The nanobody covered a face of the HicB-like antitoxin domain from Photorhabdus that comprises a helix bearing acidic and hydrophobic side chains, an adjacent strand and nearby loops. All structures were computed, as was every judgement of whether a change strengthened, weakened or preserved binding; nothing was measured. Residues are numbered sequentially along each chain rather than by an antibody scheme, and all substitutions were in the binder.

Target sequence: MLYPVAIDKDHSSFGVRVPDILGCFSGGDSFTDAIENVREEIEAHIELLIDDNESVPEATSVENHLADPEYIGAIWALVDVDITRFFPK

Starting nanobody: QVQLQESGGGLVQAGGSLRLSCAVSGIRRRLSTAYWYRQAPGKQRELVAIISRAGFTFYADSAKGRFTISRDNTKNTVYLQMDNLKPEDTAVYYCNAIVGNDEYWGQGTQVTVSS

Predicted structure:
Amino acid sequence: MLYPVAIDKDHSSFGVRVPDILGCFSGGDSFTDAIENVREEIEAHIELLIDDNESVPEATSVENHLADPEYIGAIWALVDVDITRFFPK
Amino acid sequence: QVQLQESGGGLVQAGGSLRLSCAVSGIRRRLSTAYWYRQAPGKQRELVAIISRAGFTFYADSAKGRFTISRDNTKNTVYLQMDNLKPEDTAVYYCNAIVGNDEYWGQGTQVTVSS
Repeated sequence: MLYPVAIDKDHSSFGVRVPDILGCFSGGDSFTDAIENVREEIEAHIELLIDDNESVPEATSVENHLADPEYIGAIWALVDVDITRFFPK
Repeated sequence: QVQLQESGGGLVQAGGSLRLSCAVSGIRRRLSTAYWYRQAPGKQRELVAIISRAGFTFYADSAKGRFTISRDNTKNTVYLQMDNLKPEDTAVYYCNAIVGNDEYWGQGTQVTVSS
């Protein structure tokens, strides 16, 4: 599943928000680290949702978020997450 | 059910320090992302700090260099250490946390900084 992520640079670090997943936040000291870290955070968040029998948020397109004032100035990326491994057998 | 309880507020002189705590109860697993917000009388609520599940932090410009957000996952507790307090930091401070797909707020703790 491809989740759009909004990346904000703050001087020497990067914060990463995931618009489709409430409360999913990560970051890093480089752009590459921020991307790797947010993928791990998305996976951890989805694992907790599935373990609690909650729905996994659907990914939406970046276009749905471009006009949102909250994300003005963000750098956008797409993060691919395989959620199937977290479901009970 | 999930409950957030702030503590550690009070009256302090300018230049002083306070440590706020937000204890989260009623959850089966570790807390995800947590936030501190504040609201002064007659003003909109504003973000102060964020801490992710993995420990990445973000601060509003007004908090940088003076405030530190932290968490203790064994206690499901989030902290805000506030140093070098100024009268303009006077506000009700709220913790906000996400558990699952749901957002939860505490009732707030008053911080008053006298000059």

## Trial 1: Ser52Ala/Asn101Asp

Ser52Ala/Asn101Asp was predicted to bind more loosely than the starting design. In CDR3, Asn101 had packed against target Leu49 and hydrogen-bonded to target Glu54 and Ser55. Aspartate lost these contacts and placed a negative charge near that glutamate, a plausible source of repulsion. In CDR2, Ala52 exchanged target Phe25 for Glu41, with an effect that could not be separated.

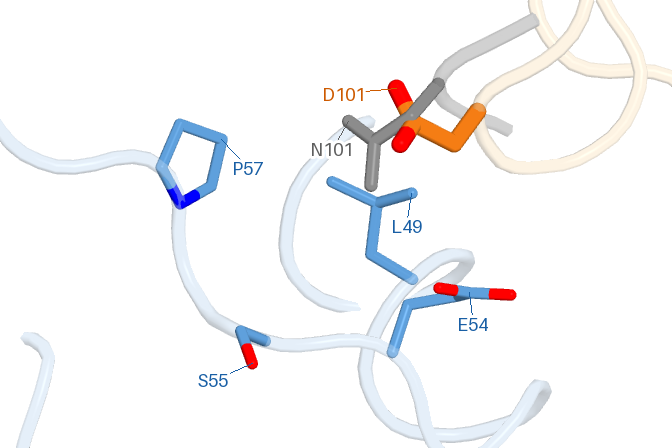
Asn101Asp beside target Leu49, Glu54, Ser55 and Pro57, with the old side chain gray, the new one orange and target residues blue. The close-ups each come from a single predicted structure, whose polar contacts are dashed; the description keeps to bonds found in a majority of the models.

## Trial 2: Arg53Leu

The modelled binding of Arg53Leu was judged far better, and it became the running best. This CDR2 arginine had formed a salt bridge with target Glu41. Leucine instead packed against Ala44, His45 and Leu48 on the target helix, while its backbone hydrogen-bonded to Glu41. Covering this largely nonpolar patch was apparently worth more than the charge pair.

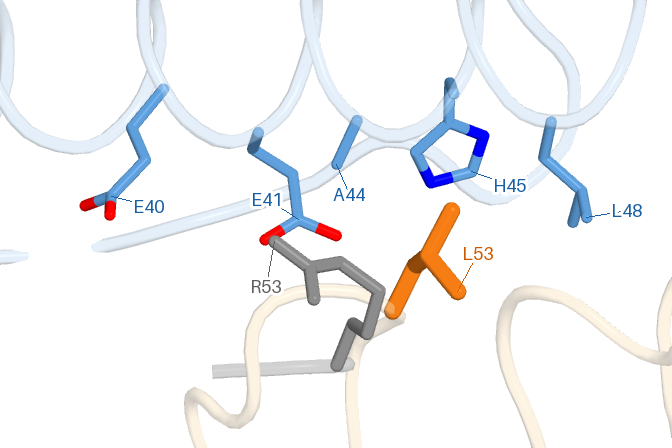
Arg53Leu with target Glu40, Glu41, Ala44, His45 and Leu48.

## Trial 3: Leu53Arg/Ala54Ile

With Leu53Arg/Ala54Ile, the complex was expected to be far less stable. Arginine recovered the salt bridge but surrendered the helix packing. Its neighbor Ala54 had packed against and hydrogen-bonded to target Glu41, whereas isoleucine only grazed target Ser26. Given trial 2, the reversion probably explained much of the loss.

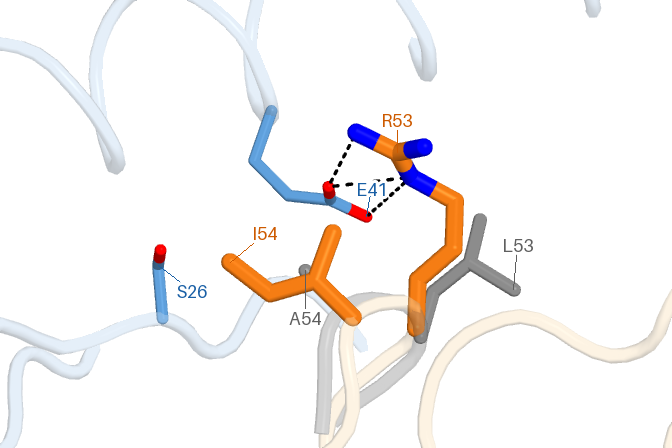
Leu53Arg/Ala54Ile near target Ser26 and Glu41, with the old binder laid onto the new pose.

## Trial 4: Leu53Lys

Leu53Lys was predicted to bind far more loosely than the running best. Lysine kept the backbone hydrogen bond and the contacts with target Ala44 and Leu48, but no longer packed against His45. That difference seemed small for so large a drop, suggesting an added cost of placing a charge on the nonpolar patch.

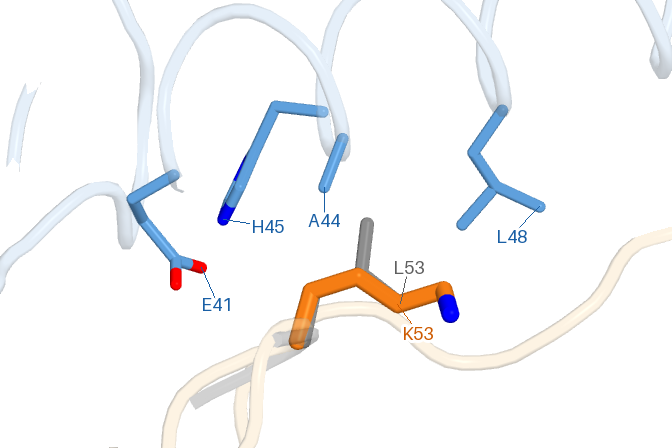
Leu53Lys with target Glu41, Ala44, His45 and Leu48.

## Trial 5: Phe56Leu/Gly100Arg

Computed binding was worse for Phe56Leu/Gly100Arg. The CDR2 ring had lain across target Phe25, Ser26 and Gly27; leucine retained only Ser26 of these and added Glu41. In CDR3, where glycine had made little contact, Arg100 formed a salt bridge with target Glu54, but binder Arg29 and Arg30 lost theirs. Either the missing ring or competition among arginines could have been responsible.

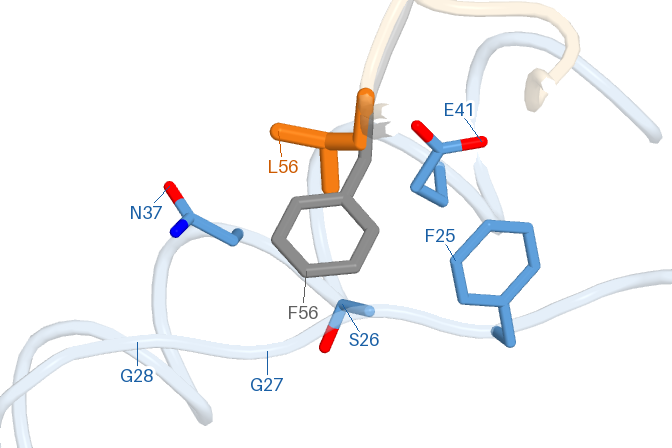
Phe56Leu with target Phe25, Ser26, Gly27, Gly28, Asn37 and Glu41.

## Trial 6: Ser32Arg/Asn101His

Ser32Arg/Asn101His was expected to stabilize the complex, and both substitutions were carried forward. In CDR1, Ser32 had scarcely reached the helix. Arginine was long enough to pack against target Leu48 and Leu49 and to hydrogen-bond to His45 and the Leu22 backbone. His101 preserved the hydrogen bonds to target Ser55 and added packing against Leu49 and Pro57. The trial did not apportion the gain.

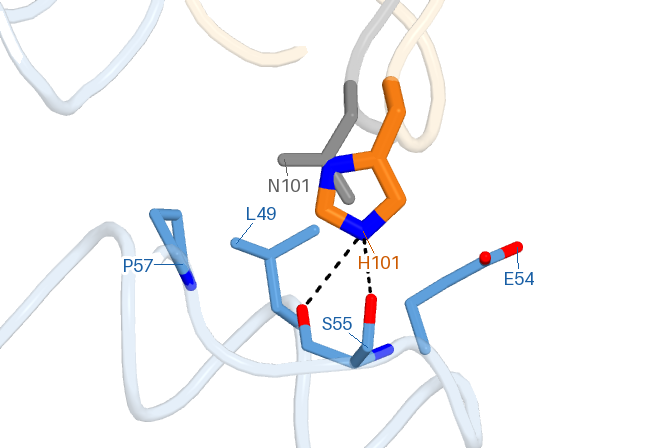
Asn101His with target Leu49, Glu54, Ser55 and Pro57.

## Trial 7: Arg29Lys/Phe58Asn

Arg29Lys/Phe58Asn was predicted to bind on par with the running best and was not kept. Lysine maintained the CDR1 salt bridge to target Glu54 and added some packing there and on target Asp52. Neither residue at CDR2 position 58 made steady contact, consistent with the lack of effect.

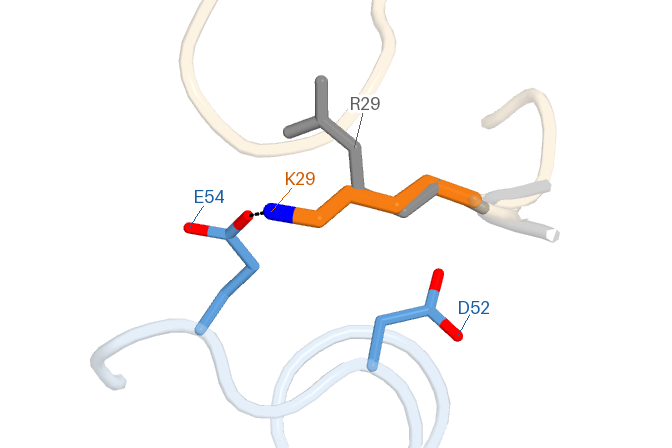
Arg29Lys with target Asp52 and Glu54.

## Trial 8: Phe56Tyr

The modelled binding of Phe56Tyr was judged about equivalent, so phenylalanine stayed. Both rings packed against target Phe25 and Ser26, with tyrosine touching Gly27 in place of Asn37. The added hydroxyl found no hydrogen-bond partner.

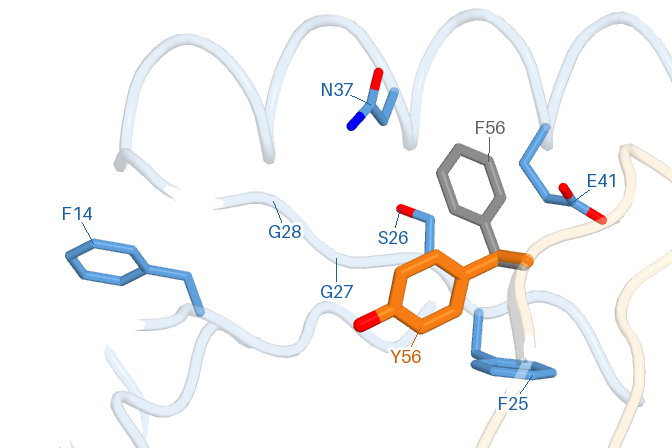
Phe56Tyr with target Phe14, Phe25, Ser26, Gly27, Gly28, Asn37 and Glu41.

## Trial 9: Arg32Thr/Ile98Trp

A complex carrying Arg32Thr/Ile98Trp was expected to be far less stable. Threonine packed only against target His45, forfeiting the arginine's hydrogen bonds and its reach to Leu48 and Leu49. In CDR3, Trp98 extended the isoleucine's contact from target Leu22 to Gly23, which binder Thr33 ceased to pack against. Both shortening and crowding may have contributed.

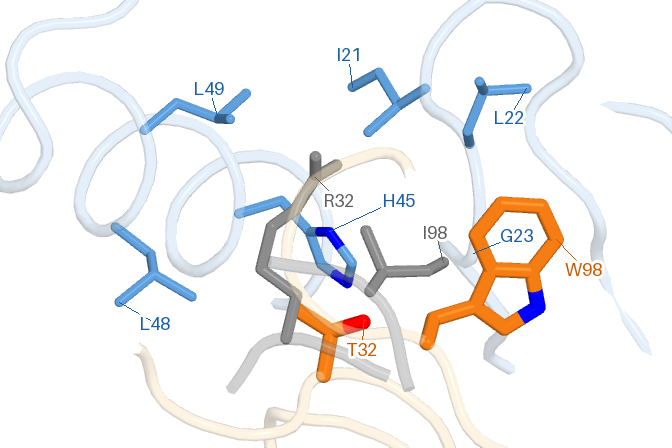
Arg32Thr/Ile98Trp with target Ile21, Leu22, Gly23, His45, Leu48 and Leu49.

## Trial 10: Arg30Pro/Ala54Leu

Arg30Pro/Ala54Leu was predicted to bind more tightly and became the running best. Leu54 kept the backbone hydrogen bond to target Glu41 and added packing against Glu40, Glu41 and Ala44. In CDR1, Pro30 gave up salt bridges to target Asp51 and Asp52 and only brushed Leu48, although binder Arg28 now paired with Asp52. The wider helix coverage was a plausible explanation, but proline may also have helped by stiffening the loop.

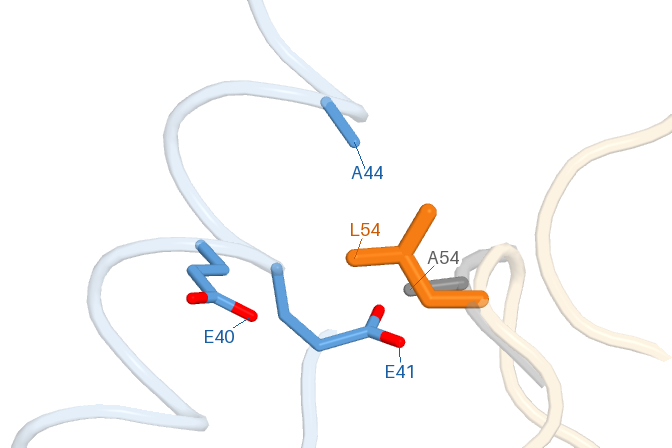
Ala54Leu with target Glu40, Glu41 and Ala44.

## Trial 11: Arg32Ser

Computed binding was worse for Arg32Ser. Serine made only glancing contact with target His45 and Leu48, losing the hydrogen bonds to His45 and the Leu22 backbone and the packing against Leu49. This single reversion showed that the arginine contributed in its own right.

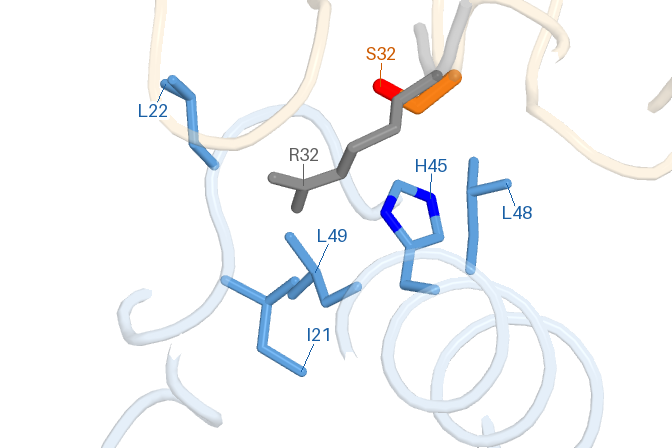
Arg32Ser with target Ile21, Leu22, His45, Leu48 and Leu49.

## Trial 12: Leu31Asn

Leu31Asn was expected to destabilize the complex. Both CDR1 side chains merely skimmed target Leu48, so direct contacts did not explain the result. Neighboring contacts rearranged, however, and binder Arg32 lost its hydrogen bond to target Leu22, suggesting that leucine helped to shape the loop.

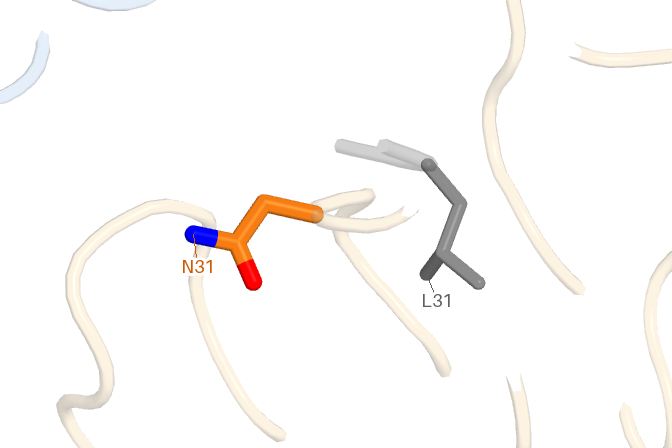
Leu31Asn, with the old binder laid onto the new pose and no target residue close enough to be drawn.

## Trial 13: Leu54Phe

Leu54Phe was predicted to bind more loosely than the running best. Phenylalanine contacted the same target residues, Glu40, Glu41 and Ala44, leaving no obvious local cause. Binder Thr33 lost its packing on target Phe25, and framework Lys64 its salt bridge to target Asp10, perhaps because the bulkier ring altered the fit.

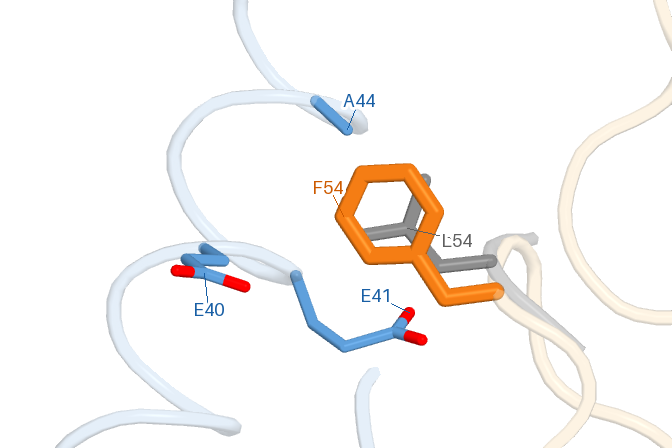
Leu54Phe with target Glu40, Glu41 and Ala44.

## Trial 14: Leu54Pro

The modelled binding of Leu54Pro was judged far worse. Proline, which has no amide hydrogen to donate and constrains the backbone, lost both the hydrogen bond to target Glu41 and the helix packing. The pose shifted, and binder Arg32 lost its hydrogen bonds to target Leu22 and His45.

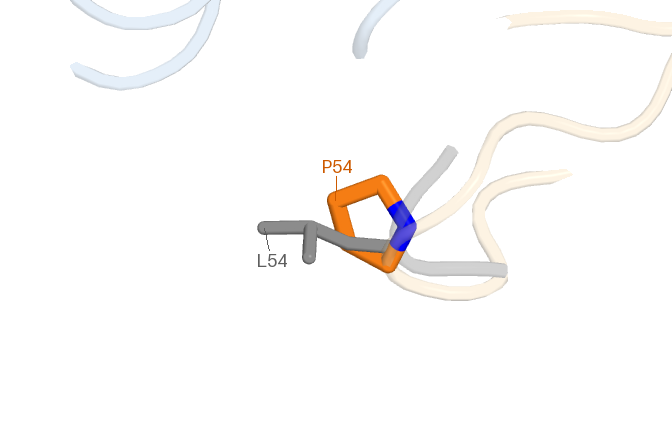
Leu54Pro, with the old binder laid onto the new pose and no target residue close enough to be drawn.

## Trial 15: Ser52Asp/Leu53Arg

With Ser52Asp/Leu53Arg, the complex was expected to be far less stable. Binder Ser52 had hydrogen-bonded to target Glu41; aspartate, presumably repelled by that acid, bonded to target Ser26 instead. Arg53 again traded helix packing for a salt bridge, and the pose shifted. The arginine alone could have accounted for much of the loss.

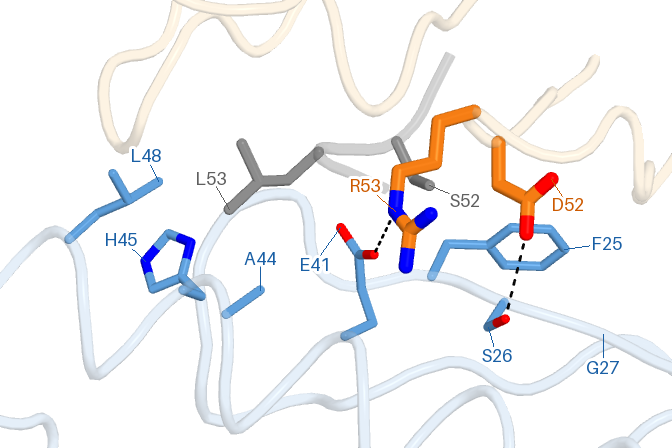
Ser52Asp/Leu53Arg with target Phe25, Ser26, Gly27, Glu41, Ala44, His45 and Leu48.

## Trial 16: Ile50Leu

Ile50Leu was predicted to bind on par with the running best and was not kept. Both isomers packed against target Phe25 from CDR2, and the small gains and losses elsewhere apparently balanced.

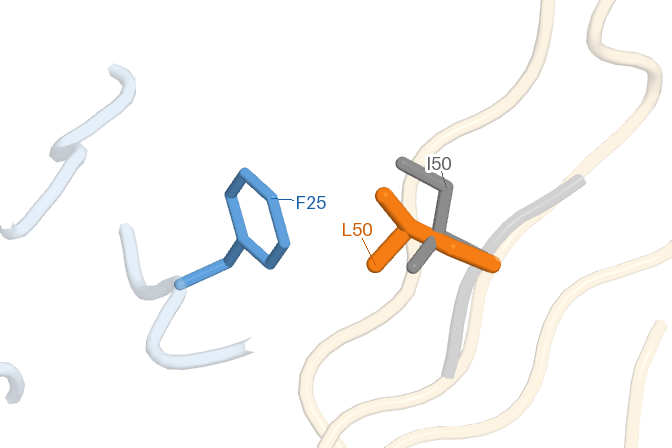
Ile50Leu with target Phe25.

## Final design

The best design overall was that of trial 10, carrying Arg30Pro/Ser32Arg/Arg53Leu/Ala54Leu/Asn101His. It had a confidently modelled interface and was predicted to bind far better than the starting nanobody.

Final sequence: QVQLQESGGGLVQAGGSLRLSCAVSGIRRPLRTAYWYRQAPGKQRELVAIISLLGFTFYADSAKGRFTISRDNTKNTVYLQMDNLKPEDTAVYYCNAIVGHDEYWGQGTQVTVSS

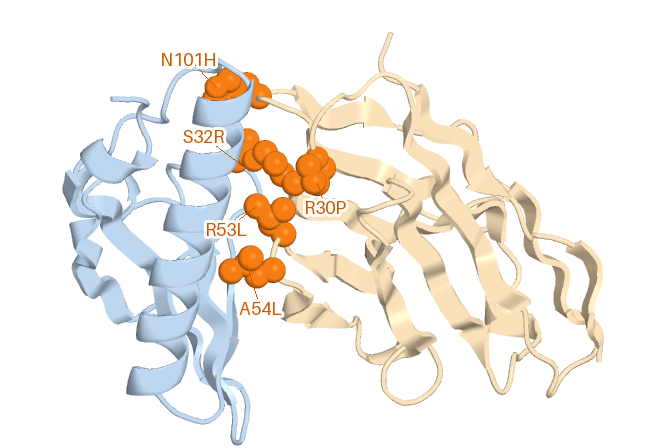
The whole final complex, with the target pale blue, the binder pale orange and side chains that differ from the start as orange spheres.

## What the target favored

The predictions favored hydrophobic coverage of the target helix, despite its acidic residues. Leucine suited binder position 53, against target Ala44, His45 and Leu48, and position 54, where it outperformed phenylalanine and its backbone bonded to target Glu41. Position 32 favored a long hydrogen-bond donor, arginine, spanning target Leu22, His45 and Leu49, with leucine retained beside it at 31.

Around this core, the best model placed an aromatic ring at binder position 56 and a branched aliphatic side chain at 50 against target Phe25, histidine at 101 against target Leu49, Ser55 and Pro57, and basic residues at 28 and 29 near target Asp52. The predictions argued against a positive charge at binder position 53, proline at 54 and short side chains at 32. Aspartate at 52 or 101 and tryptophan at 98 were also suspect, although each was tried only alongside another substitution.